Biochemist: The target is glutamate racemase from Succinivibrionaceae: MFRVLFFDSGLGGTSVFSAVKELNPNCSYYYLFDNECFPYGNKDEAFIIKRTDEILEESVRRFSVSLIIVACNTASTVALPKLRDRIKIPIVGVVPAIKPAAIKSKSKIIGLVATPGTIRRAYTNDLIEKFAKDCKVLKIGTTDLVRLCERKMAGKPVTLTEVAEVFGPWLMLKPEERPDSIVLGCTHFPLVKDEIGTLFPDAVLVDSGEAIGRRVRSLISLNQAPSYEEISDGNHAFYTGNLENLSGYENAFKSLGFKDLTAFSLK

The starting minibinder is: MKGTFITYNAETDKYTLEYEYDGDEEDGFVLEFYTNDAGEPYVVYFDFFDEDDAEEVLKILREAFKEYLRNR

Here is the predicted structure of the unmutated complex.
Amino acid sequence: MFRVLFFDSGLGGTSVFSAVKELNPNCSYYYLFDNECFPYGNKDEAFIIKRTDEILEESVRRFSVSLIIVACNTASTVALPKLRDRIKIPIVGVVPAIKPAAIKSKSKIIGLVATPGTIRRAYTNDLIEKFAKDCKVLKIGTTDLVRLCERKMAGKPVTLTEVAEVFGPWLMLKPEERPDSIVLGCTHFPLVKDEIGTLFPDAVLVDSGEAIGRRVRSLISLNQAPSYEEISDGNHAFYTGNLENLSGYENAFKSLGFKDLTAFSLK
Amino acid sequence: MKGTFITYNAETDKYTLEYEYDGDEEDGFVLEFYTNDAGEPYVVYFDFFDEDDAEEVLKILREAFKEYLRNR
């Protein structure tokens, strides 16, 4: 039995879950969100490190977890080095999918659309130098696209023109100078994937989910896990603290293929 | 060290393998691993290049770790 645990502060990691499950269908998937301490963005780093470590250590022990995916950007950035030194199973974080995009690019002109902070991180530049040094990497740092995605999630209309305004710098290029592979560097951006695809019909859109799924497949292979012969115990979701509107969340996770949604505590 | 180098960190109980492919000094990989109850490597991190090489990488790891244990 190969059990993969997704850890997030909320539900943003469900898009990553769907992509990873598609590439690794024989795993059992556990999704745990730290509802009690949501949101993590207003907590200091020492708290996040300690909280994440406590939850993940208990989860590995309780559920016999084989691999952890930290689907929270803040926790991935802050806690992963310390977690990897203490928790003796593979831990995969959320990173921009630069390597797959470089591999898929024929023209060797790739795009990276992400938040301004992600664009400026040394880690992002290191990925470009390591995996895309033979590519021209065009960058867009945007908070406007995040806002449009949040508006679409709230059920409000988002127009193609509004999305196009974010991509103006690339749309003003000659067609042969535009990226033929575009990294969606935020977990929200797949929500407007159809709009982006309309603006760049000759480009492949790449998000982190496929890269994470490929890394999980490689870790399974390196450790010779018998995932294709195991009887799956299904997919299970967990929350900390008191979750209001429990039946609504149960229905949401059931629609994603989870069998149940259960309280998790650190006793 | 040329080619293959294993180090062990007693504080974390973690091993690191650094490997350079024959004839290509710019190409190699790093693995981090623990041992399972049978004493076999269990890989928790890698930075290699091409996921299709996992079988070859596993062979390299097993051979290198046997040599490490014989010489420690």

Structural biologist: All structures and binding effects here are predictions, so experiments might show something different.

Biochemist: What does V44Y do to the binder?

Structural biologist: Val44, on strand 4, rests against the target's Ile89 and Pro90. The swap is expected to hurt, so the starting design remains our template. Tyr44 keeps only Pro90, and the binder's Tyr42 loses target Ile89 and Ser66. The larger ring probably fits poorly and displaces its neighbour.

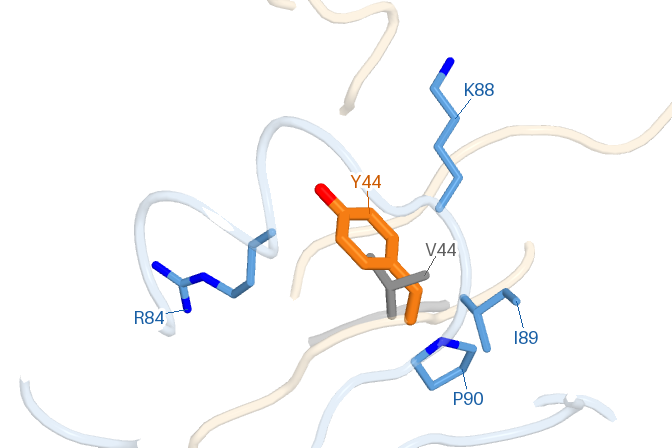
V44Y is shown near target Arg84, Lys88, Ile89 and Pro90, with the old side chain gray, the new one orange and target residues blue. Here and below, any dashes link polar atoms that lie close in one sampled model; a bond that most other predictions lack is treated as absent in the text.

Biochemist: What about K14D, Y42L, F46L and F48D together?

Structural biologist: Lys14 forms a salt bridge with target Asp85 and hydrogen-bonds to Arg84's backbone. Tyr42 bonds to the backbone of target Ser66 and touches Ile89, Pro90 and Asn223. Phe46 lies against the target helix at Arg215, Ser218, Leu219 and Leu222, the last shared with the binder's Phe48. This mutant scores far below the template and cannot be placed reliably. Charge reversal and lost aromatic packing may both contribute.

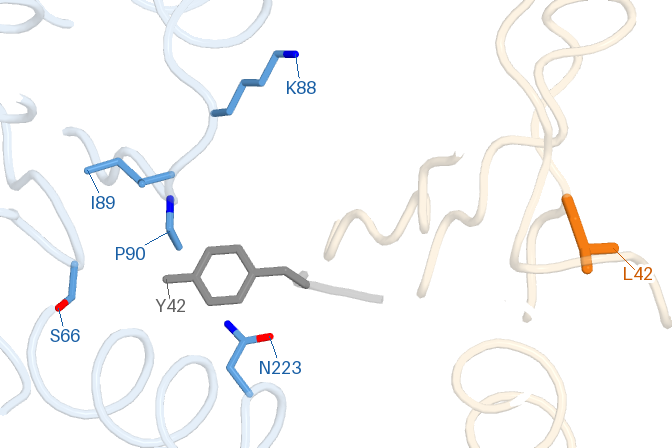
Y42L is laid onto the template's pose beside target Ser66, Ile89, Pro90 and Asn223.

Biochemist: And K14D with T16V, F46V and E51D?

Structural biologist: Lys14 and Phe46 start as before, Thr16 has no lasting contact, and Glu51 grazes target Arg214 and Ser218. The modelled interaction gets weaker. Asp14 and Val16 lack steady partners, and Val46 loses target Ser218 and Leu222, though Asp51 pairs with target Arg217. The losses plausibly outweigh that salt bridge.

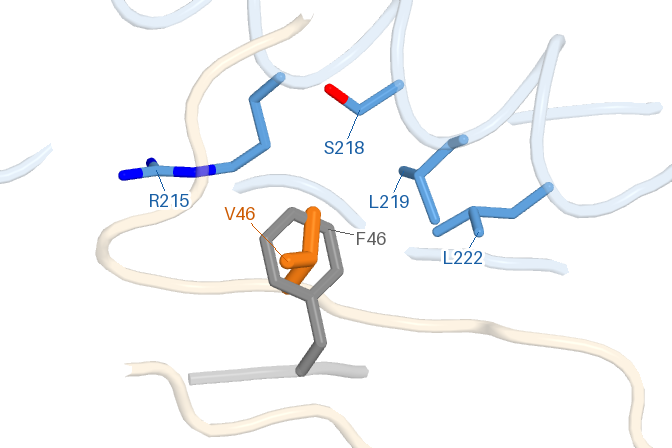
F46V is shown with target Arg215, Ser218, Leu219 and Leu222.

Biochemist: How does L58Q fare?

Structural biologist: Leu58, on the binder's helix, touches target Gln224. The swap is predicted to stabilize the complex, making this the template. Gln58 hydrogen-bonds to Gln224 and also reaches target Leu222, where binder Phe49 takes over from Phe48. An amide probably suits that polar neighbour better than a hydrocarbon does.

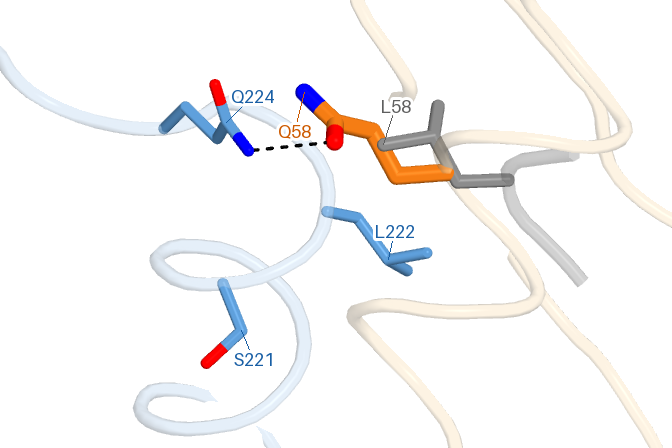
L58Q is shown with target Ser221, Leu222 and Gln224.

Biochemist: What about A54L on the same helix?

Structural biologist: Ala54 touches target Leu222. The mutant scores about level with the template and is not kept. Leu54 adds contact with target Ser218, so there seems to be room for bulk but little reward.

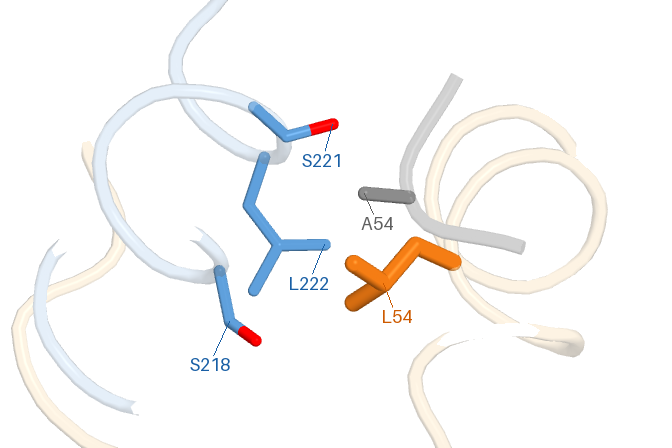
A54L is shown with target Ser218, Ser221 and Leu222.

Biochemist: And Y42Q, F46R, F49G and E51D?

Structural biologist: Tyr42 and Phe46 hold their original contacts, Phe49 touches target Leu222, and Glu51 now pairs with target Arg214 and Arg217. The combination is expected to hurt. Gln42 only brushes target Asn223, Arg46 keeps just its backbone hydrogen bond to target Arg215, and Gly49 loses contact. Asp51 pairs with Arg215, but presumably cannot make up for the missing rings.

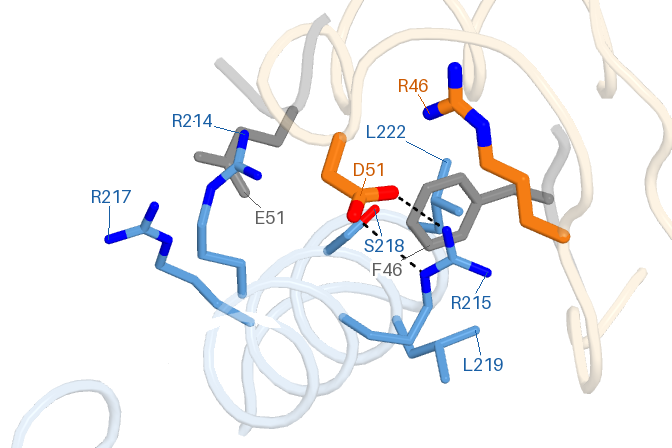
E51D and F46R are shown with target Arg214, Arg215, Arg217 and Leu219.

Biochemist: What happens with Y34E?

Structural biologist: Tyr34, on strand 3, lies against target Lys88. The modelled interaction gets much weaker. Glu34 still touches Lys88 but forms no salt bridge, while the binder's Glu51 loses target Arg217. These contacts don't readily explain so large a drop.

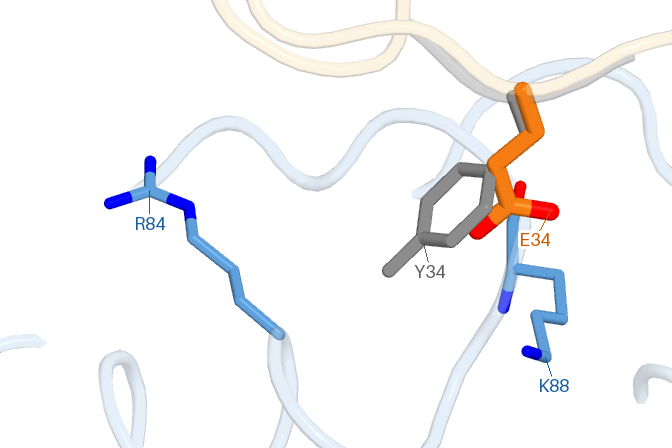
Y34E is shown with target Arg84 and Lys88.

Biochemist: How about Y42L, F46L, E51D and K59A?

Structural biologist: Tyr42 touches the target's loops, Phe46 its helix and Glu51 its arginines, while Lys59 has no steady partner. Predicted binding is essentially unchanged, and the template stays. Leu42 retains only target Asn223, but Leu46 keeps most of the helix contacts. Asp51 bonds to target Arg215 and Ser218, and Ala59 stays unengaged. Leucine may preserve enough hydrophobic surface, with polar contacts offsetting the rest. That casts suspicion on K14D or F48D in the earlier mutant with both leucines.

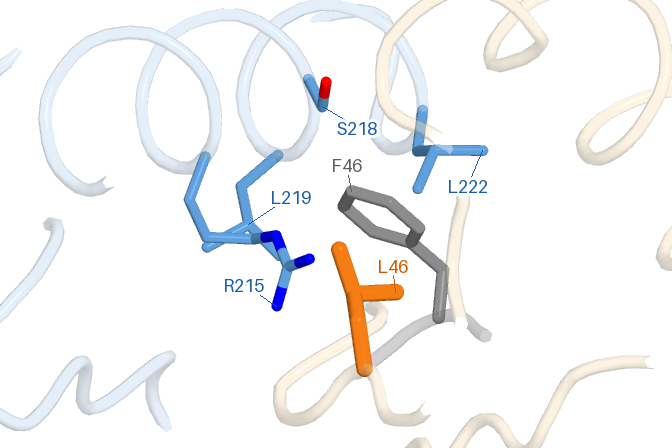
F46L is shown with target Arg215, Ser218, Leu219 and Leu222.

Biochemist: And N9S, F46Y, E51D and Q58F?

Structural biologist: Asn9 has no stable contact, Phe46 and Glu51 meet the target helix, and Gln58 bonds to target Gln224. This mutant scores below the template. Tyr46 gains a hydrogen bond to target Arg215 but loses Ser218 and Leu222, Asp51 switches to Arg215, and Phe58 loses Gln224. Binder Tyr42 and Val43 also shed contacts. Removing the glutamine is a plausible cause, though it isn't isolated.

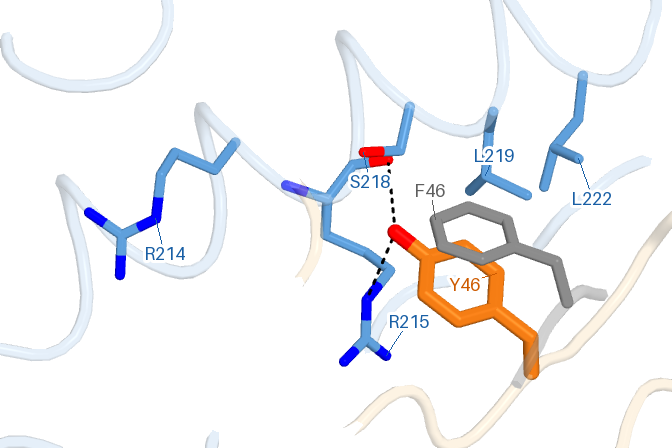
F46Y is shown with target Arg215, Ser218, Leu219 and Leu222.

Biochemist: What does V43P do?

Structural biologist: Val43 sits against target Leu222 and makes a backbone hydrogen bond to Asn223. The swap is predicted to destabilize the complex severely, leaving no dependable binding arrangement. Proline lacks a backbone NH and distorts strands, so it could disrupt both bonding and packing.

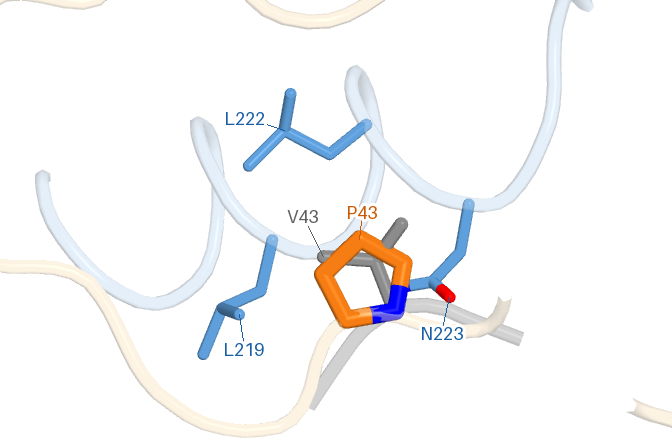
V43P is shown with target Leu219, Leu222 and Asn223.

Biochemist: What about E51D alone?

Structural biologist: Glu51 forms salt bridges with target Arg214 and Arg217. The swap comes out roughly neutral and is not kept. The shorter Asp51 only skims target Arg214 and Ser218, suggesting those bridges contribute little.

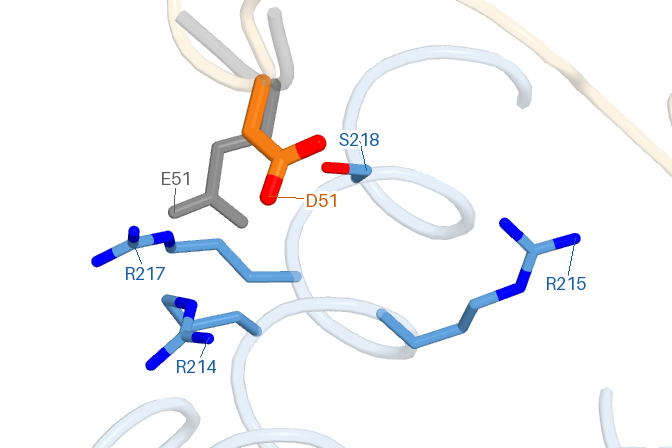
E51D is shown with target Arg214, Arg215, Arg217 and Ser218.

Biochemist: And D13H, Y42I, V43A and V57I?

Structural biologist: Asp13 pairs with target Lys88, Tyr42 lies across the target's loops, and Val43 and Val57 both touch target Leu222. The mutant scores far below the template, and its placement is uncertain. Losing a charge pair while reshaping the hydrophobic contacts may be too much, but no single swap can be blamed.

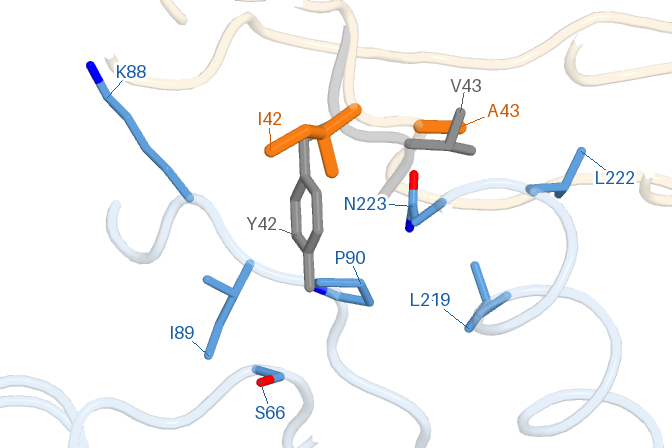
Y42I and V43A are laid onto the template's pose near target Ile89, Pro90, Leu222 and Asn223.

Biochemist: How does Y45E fare?

Structural biologist: Tyr45, on strand 4, makes only glancing contact with target Arg215. The swap is expected to help and joins the template. Glu45 forms a salt bridge with Arg215, so a complementary charge probably serves better than a loosely engaged ring.

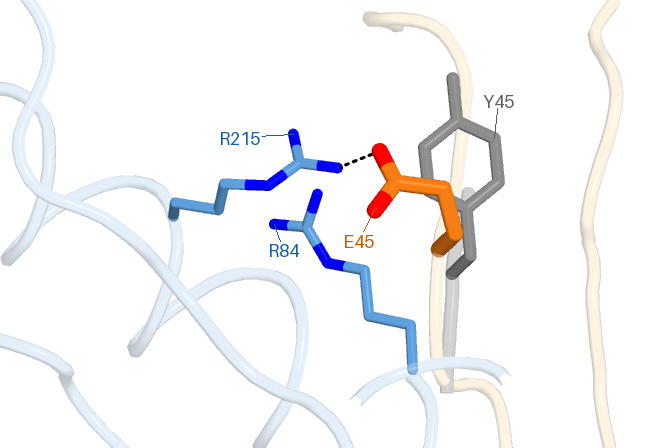
Y45E is shown with target Arg84 and Arg215.

Biochemist: What about G28T, F46Y, F49D and E51D?

Structural biologist: Gly28 has no steady partner, Phe46 lies along the target helix, Phe49 touches its Leu222, and Glu51 pairs with its Arg214 and Arg217. The modelled interaction gets stronger, and all four swaps enter the template. Tyr46 preserves the phenylalanine's contacts, Asp51 keeps Arg214, and binder Ala54 gains target Ser218. Neither Thr28 nor Asp49 holds the target. Extra negative charge near the arginines might contribute, but the contacts don't clearly explain the gain.

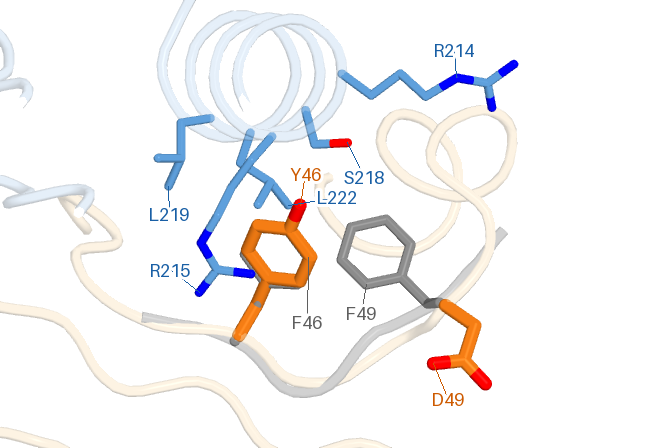
F46Y and F49D are shown with target Arg214, Arg215, Ser218, Leu219 and Leu222.

Biochemist: And V43E?

Structural biologist: Val43 still meets target Leu222 and Asn223. The swap is expected to hurt badly, and no trustworthy complex emerges. Glutamate would put a charge against leucine. Taken with the proline mutant, this suggests the position needs a hydrophobic residue suited to a strand.

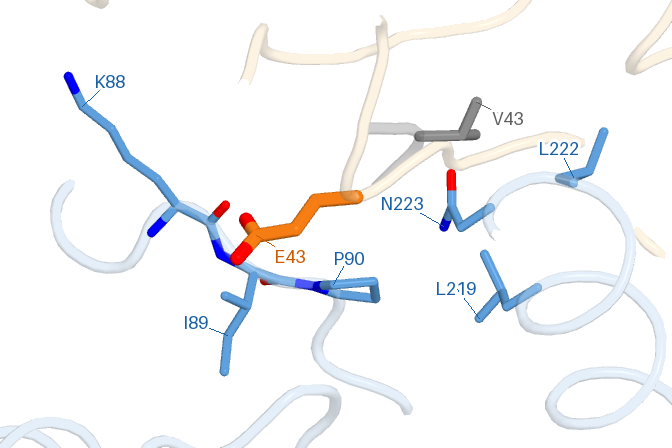
V43E is laid onto the template's pose near target Leu219, Leu222 and Asn223.

Biochemist: Which design comes out best overall?

Structural biologist: The one carrying G28T, Y45E, F46Y, F49D, E51D and L58Q, which scores far above the start and has a confidently predicted interface: MKGTFITYNAETDKYTLEYEYDGDEEDTFVLEFYTNDAGEPYVVEYDFDDDDDAEEVQKILREAFKEYLRNR

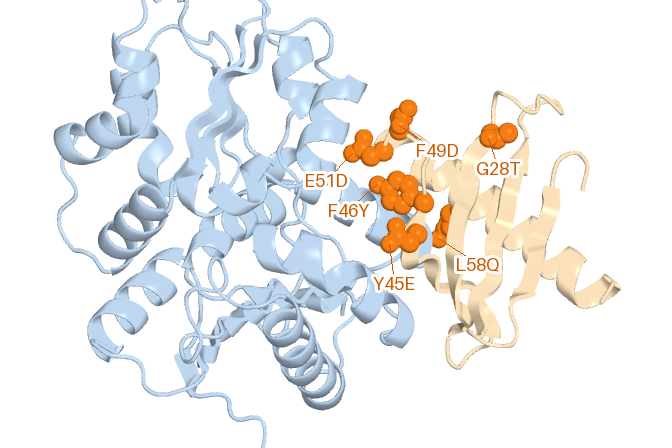
The whole final complex is shown with the target pale blue, the binder pale orange and side chains that differ from the start as orange spheres.

Biochemist: So what does this target want from a binder?

Structural biologist: The predictions favor an interface carried by binder positions 42 to 46. Tyr42 and a compact Val44 cover target Ile89 and Pro90, Val43 meets target Leu222 and Asn223, and an acidic Glu45 pairs with target Arg84 and Arg215. An aromatic residue at 46 covers the target helix, although leucines at 42 and 46 are tolerated in one combination.

Around that strand, they favor Tyr34 and Asp13 beside target Lys88, and Val57 against target Leu222. Glutamine is preferred to leucine at 58, although its bond to target Gln224 is absent from the final model. Either acid serves at 51.

They disfavor proline or glutamate at 43, a bulky ring at 44 and glutamate at 34. Mutants with valine or arginine at 46, or aspartate at 14, also fare poorly, though that evidence comes only from combined swaps.